Design review of a nanobody against Sulfolobus acidocaldarius carbon monoxide dehydrogenase

The target is carbon monoxide dehydrogenase from Sulfolobus acidocaldarius, possibly a single domain of it.

Target sequence: MPQKLSGKFKVKDPAKAVQFASNYSNFISCIPTARDIKDKKFKLDATVGAMKVTVDGELIDYKITENGYVATVQIRGPGVTTTTTTKSTLNGDEVTWEAEYKNEGSMVAMLGNLLDTSVQTMMNQTAECIKNKLNS

Starting nanobody, numbered sequentially along the chain: QVQLVESGGGLVQPGGSLRLSCVASGFTVSDYVMNWFRQAPGKEREFVAGVLDRSDFTYYADSVKGRFTVSRDDAKNTVYLQMNSLKPEDTGVYYCKRKDLKTGSSLWGQGTQVTVSS

Folding the sequences together gives this model.
């Protein structure tokens, strides 16, 4: 069963949101702890409960739309692969985003809700980074 | 009174080039976001390229980046789409669109057919 998360935020200058969406590097720059970025591939530090793990991330698809983007990110850790698809839409001065994610792998049952909390925290932190960049 | 008129479409072989024009009447193109969209038969309209209002900033769908160039000539009140290295997948009706970012309103042209076939 896919998991869902959404949110919205205001932007001072809608043109900046269009400009941000036009380059997928801007999206990647807001993924928490993303580093060693080589085009669409990167590393990050995932926190699951008390554990911190360095995992591999990749932006596997990015579609620019009239009023935003659709981004698909895959994060591969020990025994877990998380695939997230986020749709972001600008209407007037408001950005609305909606994401679905799926966790797969041998460790998913063991990690349980800790994994969902980790993924959802990372998504909200990404959205906050974007909001702050568009409103700075 | 306010309108957009596209032209320059046609039949072209794969690898060829076309330049589309969108002539605006009744408003100044630099005051609005100007976009190109396309629609293949049986598919929804999809974004191709755009240029921001009051700016020379351009942006592109991944499928056309590096091959297409959008531009605006304020003196002629016209937006262009230069399409190079055309592929059969680029076939469709190409529309010019005016978008007001503040209100979200849109004005569409009637479209021009582009067919890429060997």
């Amino acid at each position: 069963m896919p998991q869902k998360l959404s949110g919205k935020f205001k932007v001072k200058d809608p043109a900046k949101a269009v400009q941000f969406a036009s380059n997928y590097s801007n999206f990647i720059s807001c993924i928490p702890t993303a580093r060693d970025i080589k085009d669409k591939k990167f590393k990050l530090d995932a926190t699951v409960g008390a554990m911190k793990v360095t995992v591999d991330g990749e932006l596997i698809d990015y579609k620019i739309t009239e009023n935003g983007y659709v981004a698909t990110v895959q994060i591969r850790g020990p025994g877990v692969t998380t695939t997230t698809t986020t749709k972001s839409t600008l209407n007037g001065d408001e950005v609305t985003w909606e994401a679905e994610y799926k966790n797969e792998g041998s460790m998913v049952a063991m990690l349980g809700n800790l994994l969902d909390t980790s993924v959802q925290t990372m998504m909200n932190q990404t959205a906050e980074c974007i909001k702050n960049k568009l409103n700075s | 009174q306010v309108q957009l008129v596209e032209s320059g479409g046609g039949l072209v072989q794969p690898g060829g080039s076309l330049r589309l024009s969108c002539v605006a009447s009744g408003f100044t193109v630099s005051d609005y976001v100007m976009n190109w969209f396309r629609q293949a038969p049986g598919k929804e309209r999809e974004f191709v390229a755009g240029v921001l209002d009051r700016s020379d900033f351009t942006y592109y769908a991944d499928s056309v980046k590096g091959r297409f160039t959008v531009s605006r000539d304020d003196a002629k009140n016209t937006v262009y789409l230069q399409m190079n290295s055309l592929k059969p997948e680029d076939t469709g009706v190409y529309y010019c669109k005016r978008k007001d970012l503040k209100t979200g309103s849109s004005l569409w042209g009637q479209g021009t057919q582009v067919t890429v076939s060997s």

Every structure and effect described here is a computed prediction, with no laboratory measurement behind it.

1. Asn35Lys/Ser106Arg puts positive charges into the binder's CDR1 and CDR3. Asn35 has no consistent contact with the target, and Ser106 only grazes target Glu66. The pair is predicted to destabilize the complex severely. No reliable binding pose emerges, so contacts cannot explain the loss. The long side chains may crowd the interface despite the acidic residue nearby, but neither can be blamed alone. The starting design remains the parent sequence.

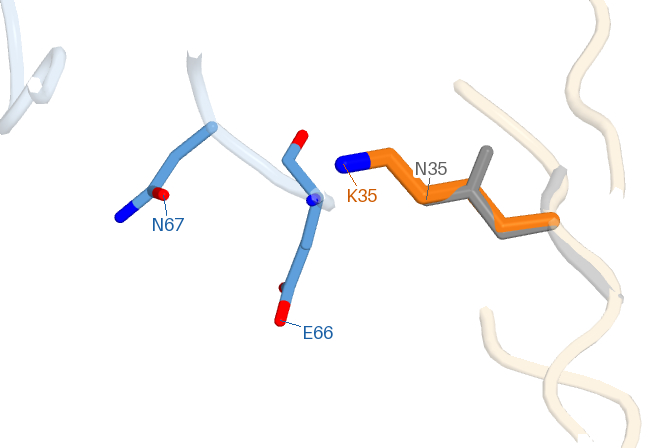
Asn35Lys, laid onto the parent's pose near target Glu66 and Asn67, with the old side chain gray, the new one orange and target residues blue. These views use one predicted model apiece and draw its polar contacts as dashes; the text counts only contacts that most of the models share.

2. Phe57Ile replaces a CDR2 ring that rests against Gln19 and Ser22 on a target helix. With this substitution, the binder is expected to grip the target less well. Its placement becomes uncertain, and the parent sequence stands. Isoleucine keeps the hydrophobic character but is shorter and branches near the backbone, so it probably cannot cover the helix as a flat ring does.

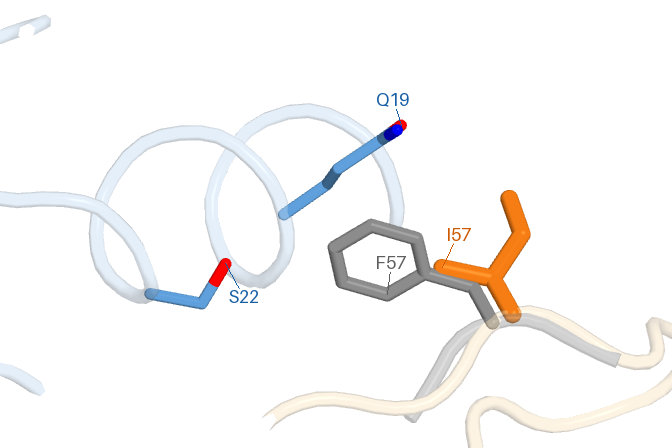
Phe57Ile, with target Gln19 and Ser22.

3. Phe57Tyr/Leu101Ile adds a hydroxyl to the ring lying on target Gln19 and Ser22, and reshapes a CDR3 leucine nestled against target Pro14, Ala15 and Val18. Adding both should, by prediction, make binding much weaker. The variant has no dependable pose and is dropped. Either the hydroxyl or the shifted branch point could spoil a close fit, and this trial alone cannot separate them.

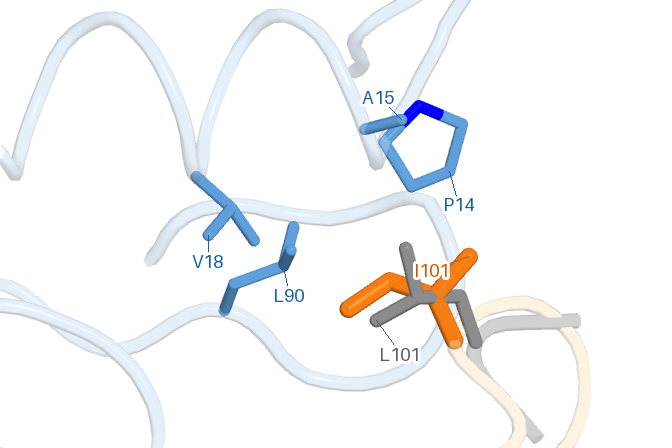
Leu101Ile, with target Pro14, Ala15, Val18 and Leu90.

4. Phe57Tyr/Lys102Arg combines the same ring substitution, beside target Gln19 and Ser22, with one at a CDR3 lysine that just brushes target Gly92. The computed outcome is a more stable complex, and this becomes the parent sequence. Tyr57 keeps the packing against Gln19 and hydrogen bonds to Ser22, while Arg102 makes no lasting contact. The new hydrogen bond is a plausible source of the gain, although neither substitution is tested alone. The result also makes Leu101Ile the likelier cause of the loss in trial 3.

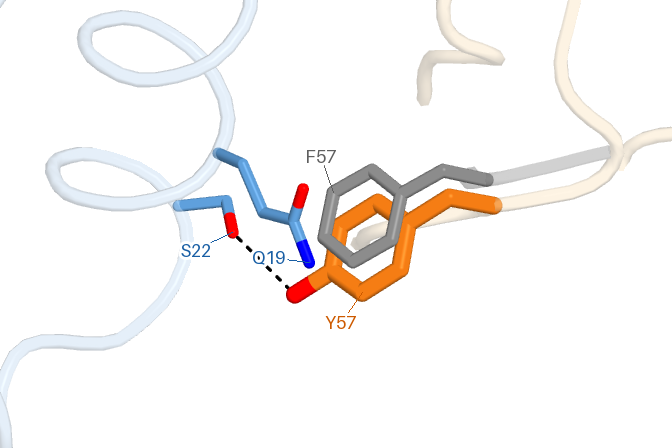
Phe57Tyr, with target Gln19 and Ser22.

5. Tyr57Thr puts a small hydroxyl-bearing residue in place of the tyrosine that lies against target Gln19 and bonds to Ser22. The modelled binder grips the target far worse, so Tyr57 stays. No trustworthy pose is found. A hydroxyl alone seems insufficient, probably because threonine has neither the reach to deliver it to Ser22 nor a ring to cover Gln19.

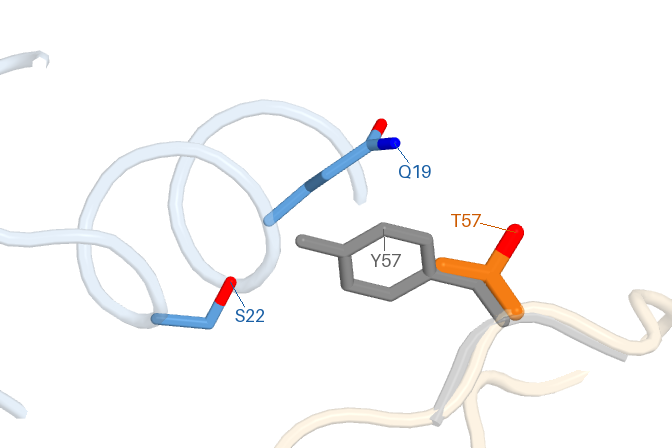
Tyr57Thr, with target Gln19 and Ser22.

6. Asp53Gly/Leu101Trp removes a CDR2 side chain that skims target Ala15 and enlarges the leucine seated on target Pro14, Ala15 and Val18. Together they are expected to make binding much weaker, and neither is kept. The binder cannot be placed with confidence. Tryptophan may be too bulky for the leucine's site, and glycine may loosen CDR2, but their effects are not separated.

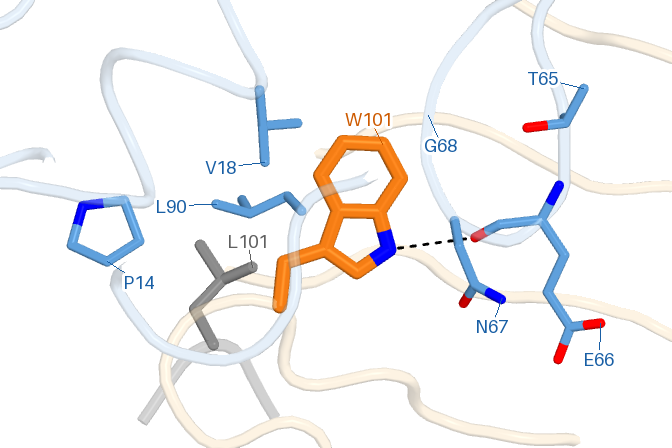
Leu101Trp, with target Pro14, Val18, Thr65, Glu66, Asn67, Gly68 and Leu90.

7. Lys99Arg alters a CDR3 residue that hydrogen bonds to Asn67 in a target loop. The substitution is predicted to stabilize the complex and joins the parent sequence. Arg99 lies against Asn67 and hydrogen bonds to the backbone of target Leu90. Since the charge is unchanged, the benefit probably comes from arginine's longer reach and flat guanidinium group, which offers a packing surface as well as hydrogen bond donors.

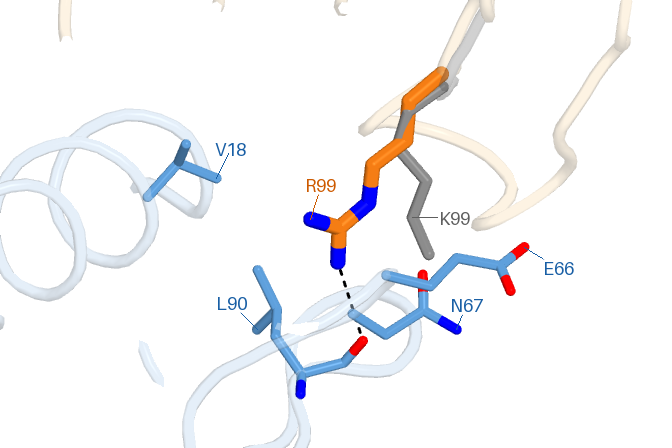
Lys99Arg, with target Val18, Glu66, Asn67 and Leu90.

8. Leu101Phe sets an aromatic ring where the binder's leucine meets target Pro14, Ala15 and Val18. With it, the predicted grip on the target is far worse, and the leucine is retained. No convincing pose is available to inspect, but this time the loss belongs to position 101 alone. Both residues are hydrophobic, which suggests that this small nonpolar patch selects for size and shape, consistent with the variants carrying isoleucine and tryptophan.

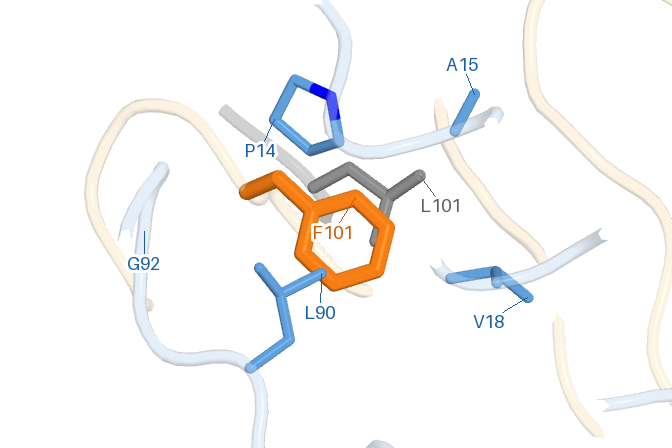
Leu101Phe, with target Pro14, Ala15, Val18, Leu90 and Gly92.

9. Tyr57Leu substitutes an aliphatic side chain for the ring that contacts target Gln19 and hydrogen bonds to Ser22. This is expected to make binding much weaker, so the parent sequence is unchanged. Leu57 still touches Gln19, but the link to Ser22 is gone. Taken with isoleucine and threonine, this suggests that the position needs an aromatic ring long enough to engage both helix residues.

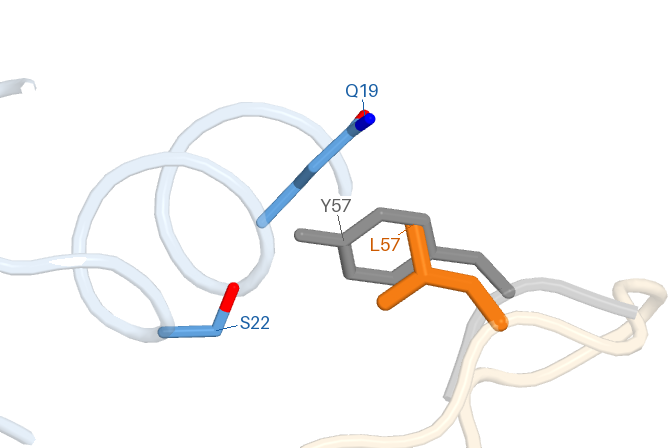
Tyr57Leu, with target Gln19 and Ser22.

10. Asp53Glu lengthens an acidic CDR2 side chain that has only marginal contact with target Ala15. The computed effect is to stabilize the complex, and the substitution is carried forward. Glu53 still only skims Ala15, so its own contacts do not explain the gain. Elsewhere, binder Tyr59 now leans on target Ile64 and binder Ser106 hydrogen bonds to target Glu66, while binder Arg99 loses its bond to the target's Leu90 backbone. A small shift in how the nanobody sits may be responsible.

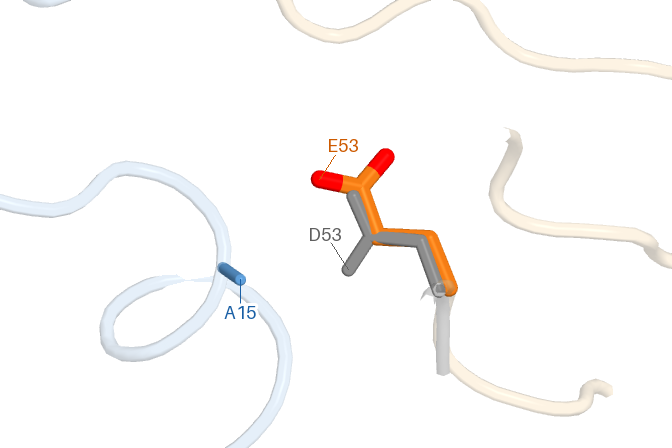
Asp53Glu, with target Ala15.

11. Arg99Ile/Leu101Tyr changes two CDR3 residues. In the parent sequence, Arg99 now packs against target Asn67 and hydrogen bonds to its backbone, and Leu101 covers target Pro14, Ala15 and Val18. With this pair, the binder is predicted to hold the target far less well. It finds no well-defined pose and is set aside. Either change could be costly: the isoleucine side chain cannot hydrogen bond, and tyrosine is bulkier than the phenylalanine already disfavored at 101.

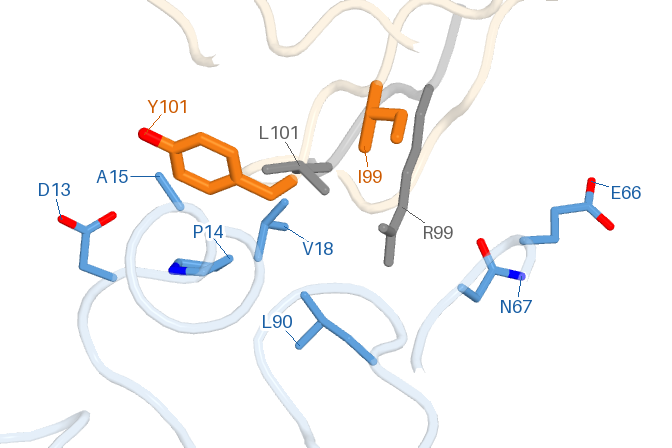
Arg99Ile/Leu101Tyr, with target Asp13, Pro14, Ala15, Val18, Glu66, Asn67 and Leu90.

12. Arg99Glu reverses the charge of the residue that lies along target Asn67 and bonds to its backbone. The reversal is expected to weaken binding greatly, and Arg99 remains. The binding mode is unresolved, so any explanation rests on chemistry. Glutamate cannot replace arginine as a hydrogen bond donor, and it may be repelled by nearby target Glu66.

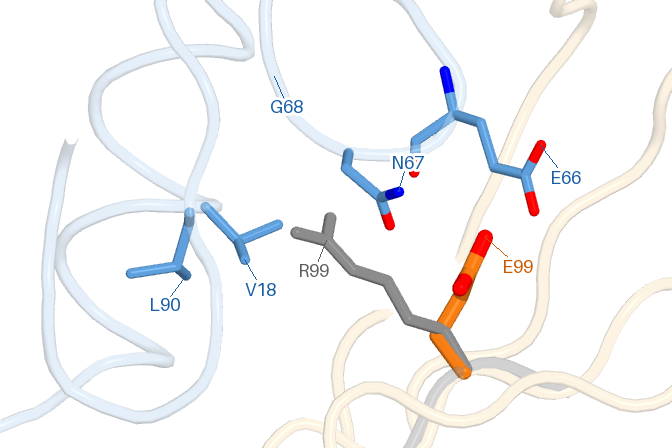
Arg99Glu, laid onto the parent's pose, with target Val18, Glu66, Asn67, Gly68 and Leu90.

13. Arg99Leu/Ser106Thr replaces the arginine holding target Asn67 and the serine hydrogen bonded to target Glu66. The predicted outcome is a far less stable complex, and the pair is discarded. Neither Leu99 nor Thr106 keeps a regular contact with the target. Losing the donor at 99 is a likely cause, in line with the isoleucine and glutamate variants, though threonine's added methyl group may also turn its hydroxyl away from Glu66.

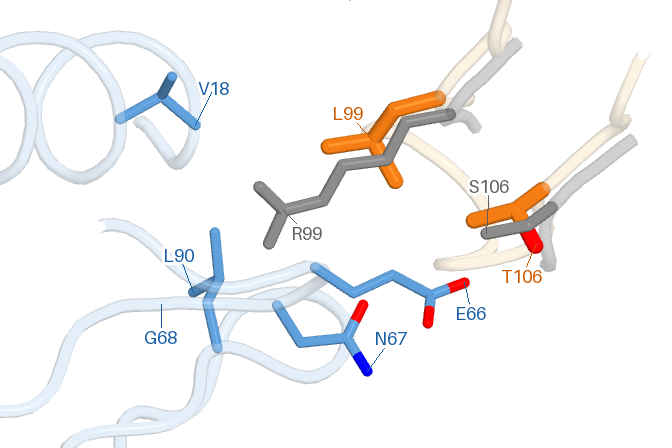
Arg99Leu/Ser106Thr, with target Val18, Glu66, Asn67, Gly68 and Leu90.

14. Leu52Ser/Lys97Arg changes both CDR2 and CDR3. Leu52 rests on target Val18 and Gln19, while Lys97 packs against target Glu66, forms a salt bridge with it and hydrogen bonds to its backbone. With these substitutions, the modelled grip is worse, and the parent sequence stands. Ser52 loses hold of the helix. Arg97 keeps the packing and backbone bond and adds a hydrogen bond to target Asn67, but lacks the salt bridge. Binder Tyr59 also leaves target Ile64, and binder Ser106 loses its bond to Glu66. These losses appear to outweigh the new bond, though each substitution's share is unknown.

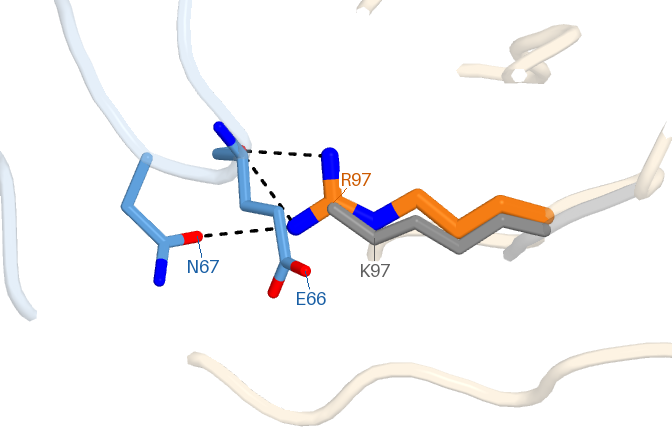
Lys97Arg, with target Glu66 and Asn67.

15. Tyr59Phe/Ser106Asn removes the hydroxyl from a CDR2 ring lying on target Ser22 and Ile64, and puts an amide in place of the serine bonded to target Glu66. Adding the pair is predicted to make binding tighter, and both are kept. Phe59 preserves the ring's contacts, so the hydroxyl seems dispensable. Asn106 packs against Glu66 and hydrogen bonds to both it and target Asn67. The amide's greater reach plausibly explains the improvement, but a contribution from Phe59 cannot be excluded.

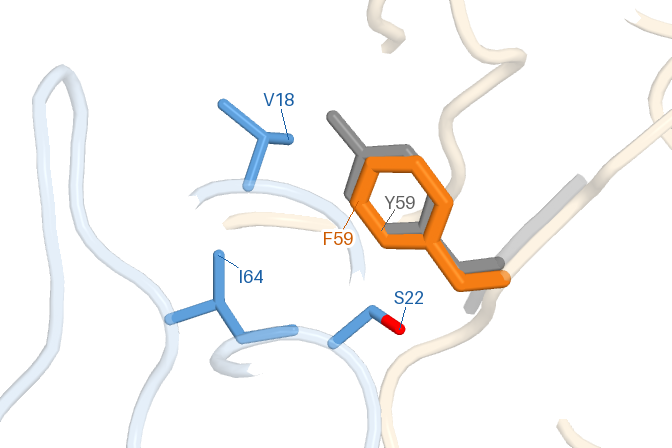
Tyr59Phe, with target Val18, Ser22 and Ile64.

The best design is the product of trial 15, which carries Asp53Glu/Phe57Tyr/Tyr59Phe/Lys99Arg/Lys102Arg/Ser106Asn. It is predicted to bind far better than the starting nanobody, and its interface is modelled with confidence.

Final sequence: QVQLVESGGGLVQPGGSLRLSCVASGFTVSDYVMNWFRQAPGKEREFVAGVLERSDYTFYADSVKGRFTVSRDDAKNTVYLQMNSLKPEDTGVYYCKRRDLRTGSNLWGQGTQVTVSS

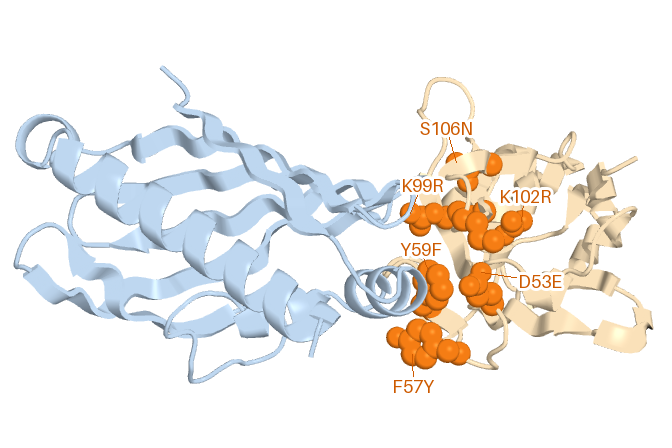
The whole final complex, with the target pale blue, the binder pale orange and the side chains that differ from the start as orange spheres.

On the target's helical surface from Pro14 to Ser22, the predictions favor closely fitted packing. Binder position 57 prefers an aromatic ring, with tyrosine able to bond to target Ser22, whereas isoleucine, leucine and threonine each do worse. Position 101 prefers leucine against target Pro14, Ala15 and Val18. Every variant that replaces it fares far worse, although only phenylalanine is tested alone. Binder Leu52 and a ring at 59 complete this face, on evidence from paired substitutions.

At the target's Glu66 and Asn67 loop, the predictions favor hydrogen bond donors of suitable reach: arginine at binder position 99 and, less directly, lysine at 97 and asparagine at 106. Glutamate is preferred to aspartate at 53, for reasons its contacts leave open. The framework adds contacts that no trial tests: binder Phe37 on target Thr65 and Glu66, Phe47 on target Ile64, Trp108 on target Glu66, and a salt bridge from Asp62 to target Lys40. The predictions argue against removing the ring at 57, putting a ring at 101, making 99 acidic or nonpolar, and introducing long basic side chains at 35 and 106 together.